Client: How does a small helical binder cover a site where alanine, valine, leucine and tryptophan lie beside polar and charged side chains? The target is a glycolipid transfer protein domain-containing protein from Pentapetalae.

Target sequence: MKRTREIEKGSEIKSAIEELSMLIKLKPTGDNHDRTTVHIPTRPFMYVCNLVIQVLDKIGPTMTVLRQDIDQNIQRLKMLCDSDPSMYSNLVEILKKEADEGGARKGASCSKASVWLARSLDFTVALLERLVADPGQEMEKLVEESYNITLKPWHGWISSAAYKVALKLVPDNKTLIDLLMPKDETYDTLKEDVQTLISLLVPFLEEIHSVLILYGLDRLKST

Starting binder, 64 residues: MSKEEEYKEYEELLEEFYRDLVEEGDPELARKFAKIVRRHKRKNPKIGKKSVAQILWEFLNEVR

Modelled complex:
């Protein structure tokens, strides 16, 4: 059976730009400095994280470690969000619920899921920046540098050792660039789109991290 | 690179990780990892990239 055009090469960056651009247009003007009134839209956050999964799935099963970690965390948020979509349309309400219940640091919490999803997006930004700035560099080095400044500070020695092995499984830079490029577009267009995405995603992540700091979650570590 | 050489490289990656667990960690962690590797080898005696990734994920999921 022939695959349809709706499964398109290179649509994920443009989809992220569209989603994040919509959030900016909907922001109220004259924002309050009180961080407890901040609105972090839960479903757009999960949607952007799921676009990372779609890219990882196109690369293939060698990305299982990162892919499954992101997916587990999305599913935790999705389960709670689906239970009361109007209440939990704001990520802050999810964090508040778990803080009030004393469960924010427990095993499968949505608070932990939010921390690790935000950090996974930090890694994605760091990697995309490096990929377009130095496209000739070895992919293992680009990934290692991105990992060292984003995820590694929060990993214990077990996770760090496993990710050292996982680095050997990454695709080469040409493979990843080709997967990210839409049909009939150029590398220069990809570079512009990545720069646009970063300009939207970084402020969104800064808001999320500010809320995580407010709830004392910013320094959470794993094994 | 031949397929046999690739399988050797992937086996060496798993052996290096096992060695790290023994030298830096708890012998019980190393045993747990070895059990996972043996189970995957019973199903597929030649270890490829996919198997390495799945073994690592399974191990991380058990210890985190």

Consultant: Every structure and outcome here is a computed prediction, with no binding measured. The binder starts with its first and third helices against the site. Its Phe17 and Leu56 cover target Ala162 and Val165, while its Trp57 lies across target Val65 and the more polar Gln68, Asp69 and Gln72.

Client: Do the binder edits Val52 to Met, Ala53 to Ser and Phe59 to Leu hurt binding?

Consultant: Yes, they badly hurt predicted binding. Val52 rests against target Leu169, which Met52 only grazes. Ser53 adds hydrogen bonds to the backbone of target Thr62 and Thr64, while Leu59 loses a faint contact with target Ile158. The new bonds may not repay the looser packing. The starting binder remains the parent sequence, on which edits are made.

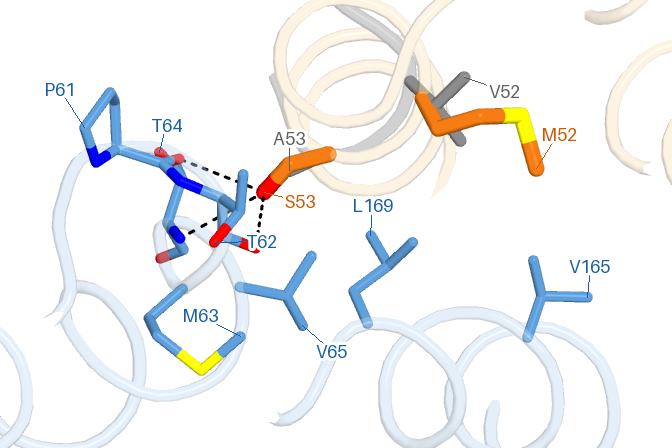
Binder Ala53 to Ser and Val52 to Met, with old side chains gray and new ones orange, beside target Thr62, Thr64 and Leu169 in blue. Throughout, dashed lines are the polar contacts of just the one model drawn; the discussion ignores those that don't recur across predictions.

Client: Asp20 to Ala, Glu24 to Gln and Leu56 to Lys would impair recognition of the target. True?

Consultant: True, predicted recognition is severely impaired, and the binder has no reliable placement. In the parent sequence, Asp20 forms a salt bridge with target Lys164, Glu24 meets target Trp157, and Leu56 covers target Ala162, Val165 and Ala166. Burying a lysine's charge on that nonpolar patch is a plausible cause, though the other edits may contribute.

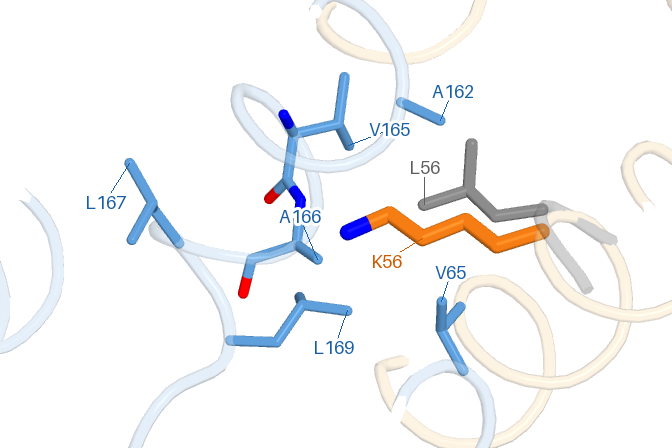
Binder Leu56 to Lys, overlaid on the parent's pose, with target Ala162, Val165 and Ala166.

Client: What's the binding outcome of Leu13 to Ile with Ala53 to Leu?

Consultant: A large predicted reduction. Residue 13 shifts from target Lys168 to Val165, and binder Phe17 loses its own contact with Val165. Where Ala53 meets target Thr62, Leu53 reaches Pro61, Thr64, Ala166 and Leu169. Its bulk may disturb the neighbouring fit, so touching more of the target need not help.

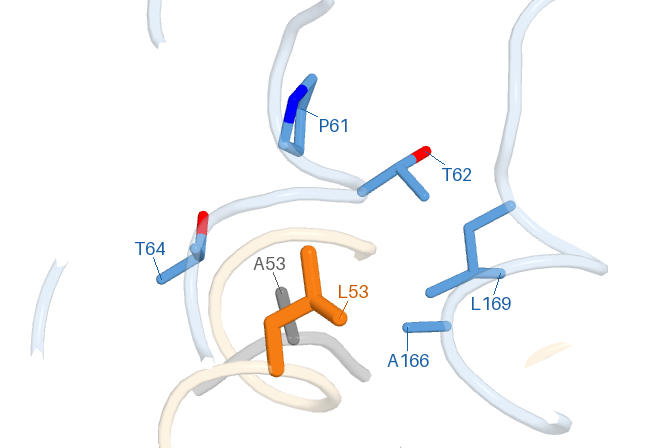
Binder Ala53 to Leu among target Pro61, Thr64, Ala166 and Leu169.

Client: Do Glu24 to Met, Leu29 to Lys and Lys50 to Gln weaken or strengthen the grip?

Consultant: They strengthen the predicted grip, and all three enter the parent sequence. Met24 keeps glutamate's contact with target Trp157, and an uncharged, flexible chain may suit that ring better. Lys29 retains target Ile158 but leaves Trp157, while Gln50 only brushes target Pro61, where lysine sits more closely. Binder Lys49 also gains contact with target Leu169 and a hydrogen bond to the Val170 backbone. No single edit can take the credit.

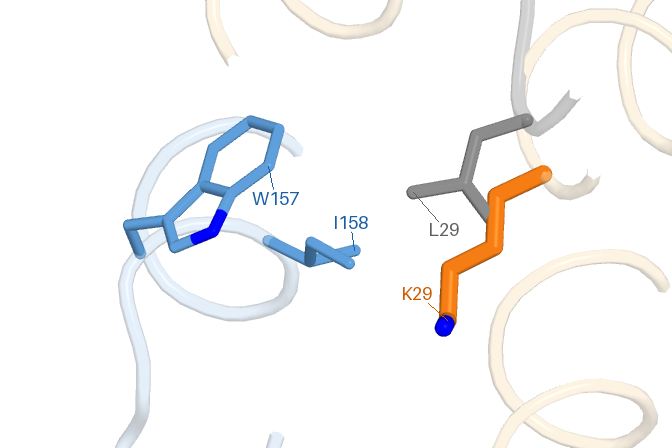
Binder Leu29 to Lys beside target Trp157 and Ile158.

Client: Do Met24 to Arg and Trp57 to Leu hurt binding?

Consultant: Yes, they hurt modelled binding. Arg24 still lies against target Trp157. Trp57, however, spans target Val65, Gln68, Asp69 and Gln72, and Leu57 keeps only Gln68. Leucine is probably too small to replace the broad indole ring.

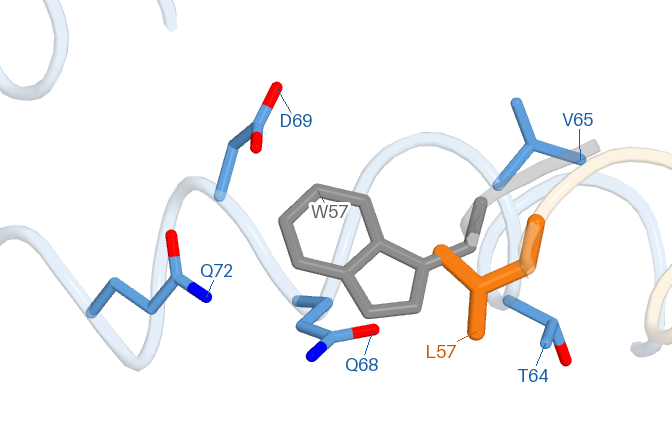
Binder Trp57 to Leu with target Val65, Gln68, Asp69 and Gln72.

Client: Leu56 to Phe with Arg64 to Gln would impair recognition. True?

Consultant: True, the expected impairment is large. Phe56 keeps target Ala162 and Val165 but loses Ala166, and binder Phe17 comes off Val165, suggesting that a rigid ring fits poorly here. Gln64 also gives up arginine's hydrogen bond to target Gln72 and merely skims Thr223.

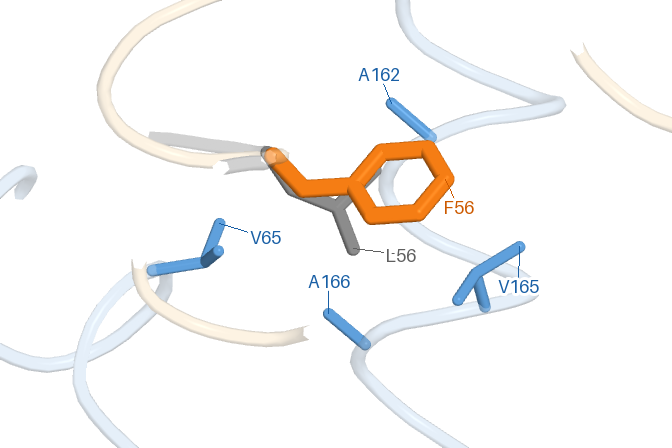
Binder Leu56 to Phe with target Ala162, Val165 and Ala166.

Client: What comes of Phe17 to Trp, Val52 to Phe and Phe59 to Ile?

Consultant: A steep reduction in predicted binding, with no dependable bound arrangement. In the parent sequence, Phe17 covers target Ala161, Ala162 and Val165, Val52 meets target Leu169, and Phe59 meets target Ile158. Larger side chains at 17 and 52 may crowd the interface, but there are no trustworthy new contacts to confirm that.

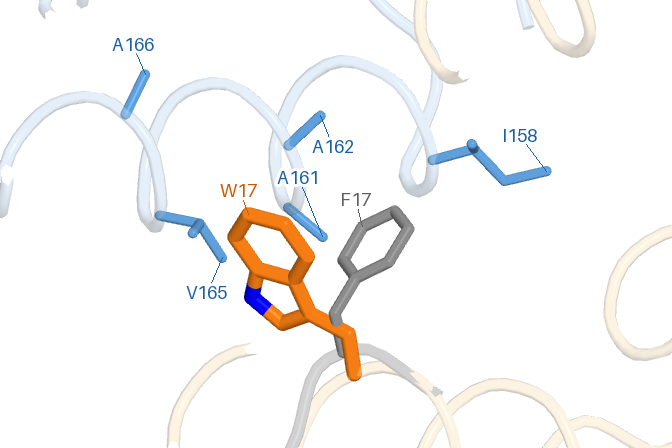
Binder Phe17 to Trp, overlaid on the parent's pose, with target Ala161, Ala162 and Val165.

Client: Is the grip weaker or stronger with Leu13 to Ile, Phe17 to Tyr and Leu21 to Lys?

Consultant: Far weaker in the prediction, which leaves the binder's position uncertain. The original residues form a nonpolar stripe, with Leu13 on target Val165 and Lys168, Phe17 in the middle, and Leu21 on target Trp157 and Ile158. Adding a hydroxyl and a charge probably makes that stripe costlier to remove from water.

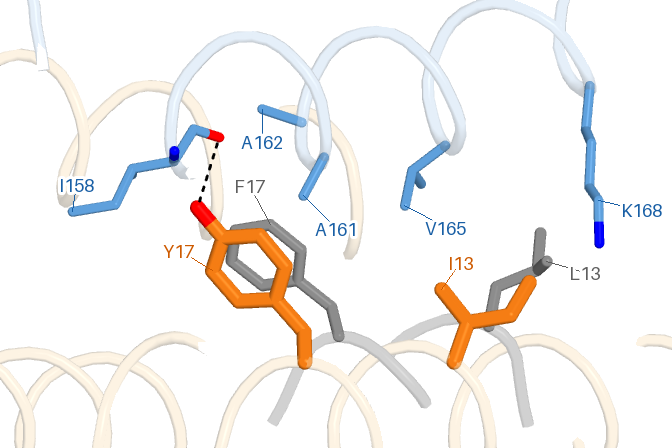
Binder Phe17 to Tyr and Leu13 to Ile with target Ala161, Ala162, Val165 and Lys168.

Client: Does binding suffer with Leu13 to Lys, Gln50 to Ile and Asn61 to Leu?

Consultant: Yes, computed binding suffers greatly. Lys13 replaces leucine's packing with a positive charge near target Lys168, where repulsion is likely. Binder Leu61 cannot make asparagine's hydrogen bond to target Gln72. Ile50 does settle against target Pro61, apparently without making up the difference.

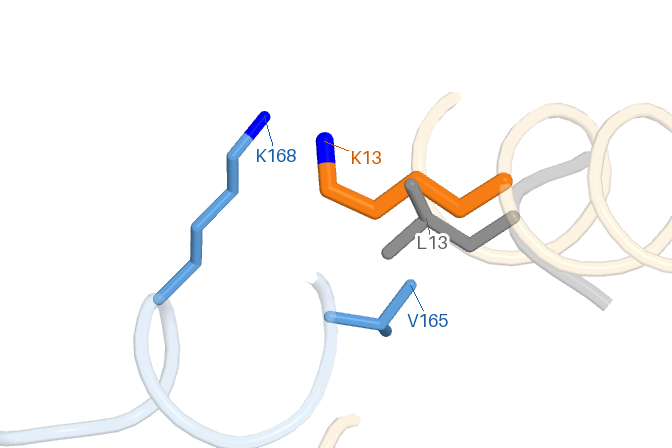
Binder Leu13 to Lys beside target Val165 and Lys168.

Client: Trp57 to Gln, Leu60 to Ala and Arg64 to Asn would impair recognition. Is that so?

Consultant: It is, predicted recognition falls sharply and no convincing complex emerges. In the parent sequence, Trp57 covers the area around target Gln68, Leu60 sits on target Ile158 and Ala162, and Arg64 bonds to target Gln72. Shrinking them together probably strips too much support from this end of the binder.

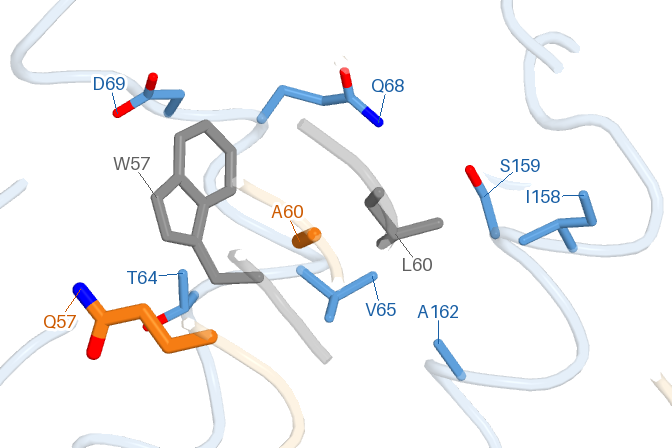
Binder Trp57 to Gln and Leu60 to Ala with target Val65, Gln68, Ile158 and Ala162.

Client: What's the outcome of Ala53 to Thr, Gln54 to Phe and Trp57 to His?

Consultant: A large reduction in expected binding. Ala53 touches target Pro61 and Thr64, whereas Thr53 keeps only Pro61. Phe54 finds no lasting partner in place of glutamine's light touch on target Thr64. His57 meets target Thr64 and Gln68 but leaves Val65, Asp69 and Gln72, so a smaller aromatic ring seems an incomplete substitute.

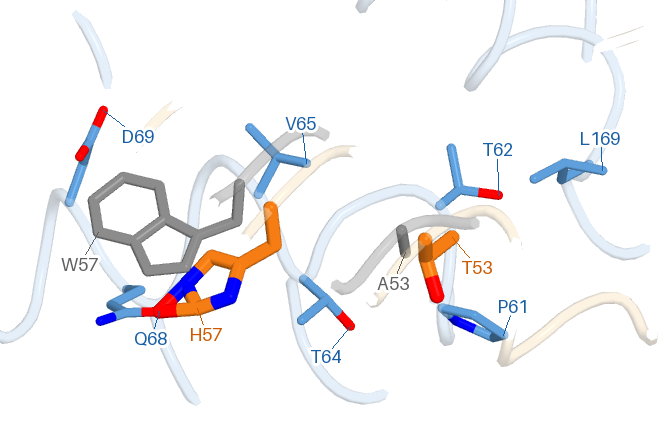
Binder Trp57 to His and Ala53 to Thr with target Pro61, Thr64, Val65 and Gln68.

Client: Do Leu13 to Gly and Leu60 to Gln loosen or tighten the grip?

Consultant: They greatly loosen the modelled grip, and this design cannot be placed with confidence. Glycine removes the side chain covering target Val165 and Lys168, and it tends to destabilize helices. Glutamine brings a polar amide to where leucine meets target Ile158 and Ala162. Either could account for the loss.

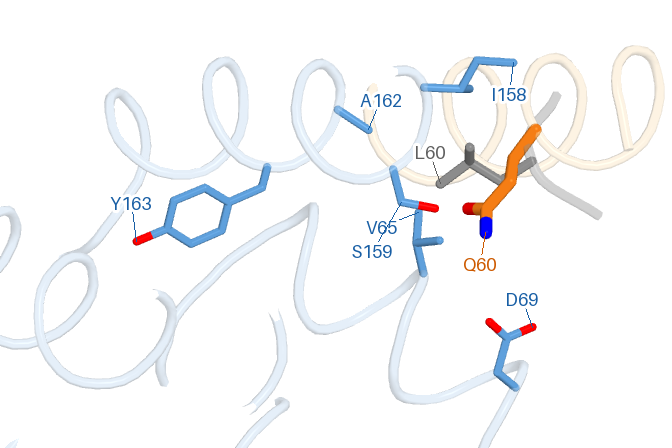
Binder Leu60 to Gln with target Ile158, Ser159 and Ala162.

Client: Do Glu11 to Asp and Asp26 to Glu hurt binding?

Consultant: No, they help predicted binding, and both join the parent sequence. Each keeps its charge and changes length by one carbon. Residue 11 has no stable target contact either way, while Glu26, in a loop, now just reaches target Trp157 and Ile158.

Elsewhere, binder Lys49 gains a hydrogen bond to the target Leu169 backbone, and Gln50 gains one to target Thr64. Trp57 exchanges its packing against target Asp69 and Gln72 for a hydrogen bond to Asp69. The binder may settle a little differently, but the edited residues' own contacts do not explain the gain.

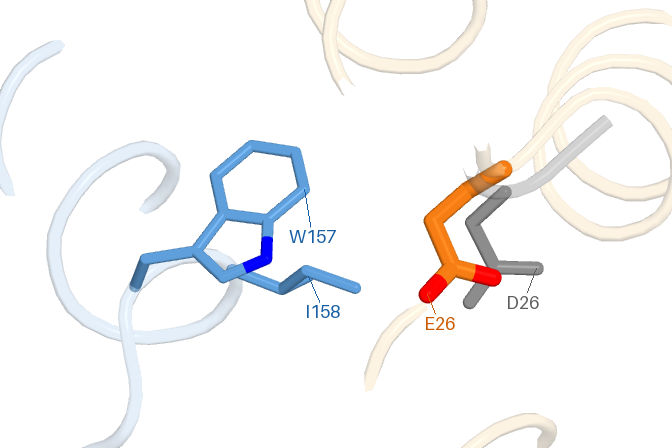
Binder Asp26 to Glu beside target Trp157 and Ile158.

Client: Tyr10 to Met, Lys49 to Arg and Leu56 to Trp would impair recognition. True?

Consultant: True, computed recognition is much poorer. Met10 preserves the contact with target Leu169. Arg49 still lies against target Pro61 and Leu169 but lacks lysine's hydrogen bonds to the Leu169 and Val170 backbone, despite having the same charge. Trp56 loses target Ala166, and binder Phe17 loses target Ala162. As with Phe56, a ring here may unsettle the surrounding packing.

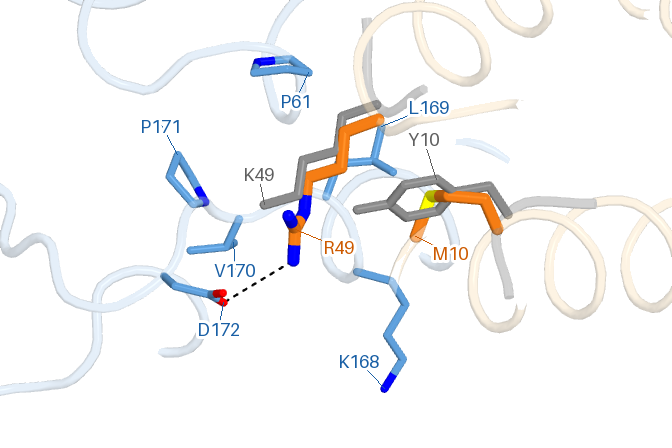
Binder Lys49 to Arg and Tyr10 to Met with target Pro61, Leu169 and Val170.

Client: What happens to binding with Asp20 to Leu and Lys35 to Glu?

Consultant: No meaningful shift is predicted, so neither edit is kept. Leu20 rests on target Trp157, which aspartate only grazes, and binder Glu26 also closes on that ring. Residue 35 has no persistent target contact in either form. Extra coverage of Trp157 seems to add little.

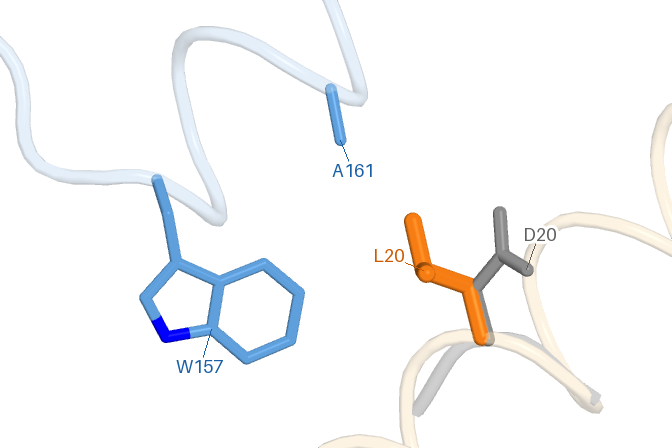
Binder Asp20 to Leu beside target Trp157 and Ala161.

Client: Do Lys49 to Leu, Val52 to Asp and Trp57 to Gln weaken or strengthen the grip?

Consultant: They weaken the predicted grip severely. Leu49 still touches target Leu169 but loses Pro61 and the backbone hydrogen bonds. Asp52 puts a charge beside that same target leucine and hardly contacts it, unlike valine. Gln57 keeps target Val65 and bonds to Gln68 instead of Asp69. Lost bonding and poorer nonpolar coverage probably both matter.

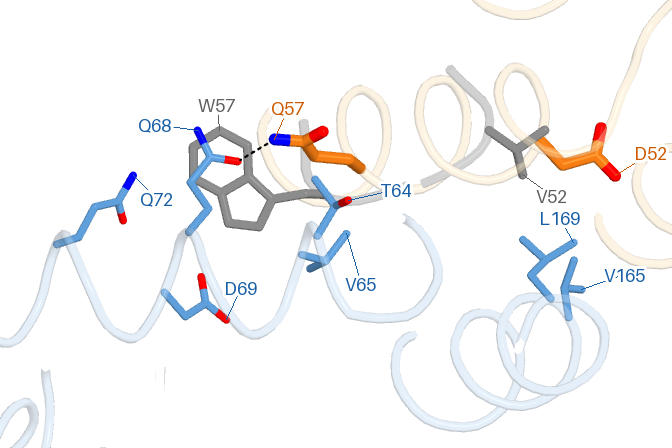
Binder Trp57 to Gln and Val52 to Asp with target Val65, Gln68, Asp69 and Leu169.

Client: Which design is best overall?

Consultant: The one combining Glu24 to Met, Leu29 to Lys and Lys50 to Gln with Glu11 to Asp and Asp26 to Glu. Its predicted binding is far better than the starting binder's, and its interface is modelled with confidence.

Final sequence: MSKEEEYKEYDELLEEFYRDLVEMGEPEKARKFAKIVRRHKRKNPKIGKQSVAQILWEFLNEVR

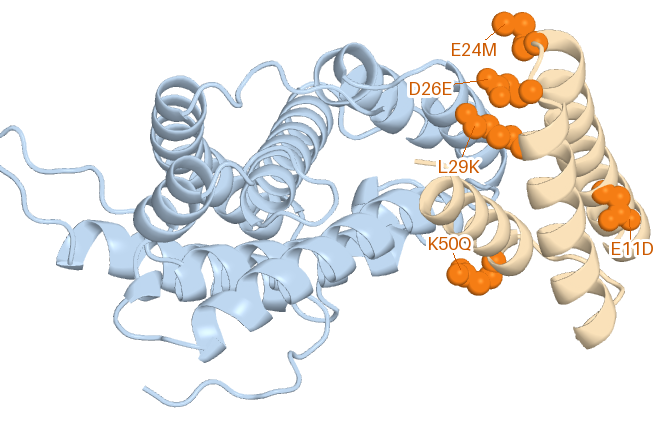
The whole final complex, with the target pale blue, the binder pale orange and side chains that differ from the start as orange spheres.

Client: So what does this target want from a binder?

Consultant: The predictions favor a closely fitted nonpolar face. Binder Leu13, Phe17, Leu56 and Leu60 cover the target helix around Ala162 and Val165. Binder Leu21, Met24, Lys29 and Phe59 gather around target Trp157 and Ile158, while Tyr10 and Val52 meet target Leu169.

Beside that face, they favor a small Ala53 and a broad Trp57, which both packs and donates a hydrogen bond. Polar residues complete the interface, with binder Lys49 bonding to the target backbone, Gln50 to target Thr64 and Asn61 to target Gln72, and Arg64 forming a salt bridge with target Asp69.

They disfavor rings or charge at binder position 56, smaller residues at 57, larger ones at 53, a positive charge at 13, and polar replacements at 17, 52 or 60. Every design combines edits, so each of these preferences remains an inference.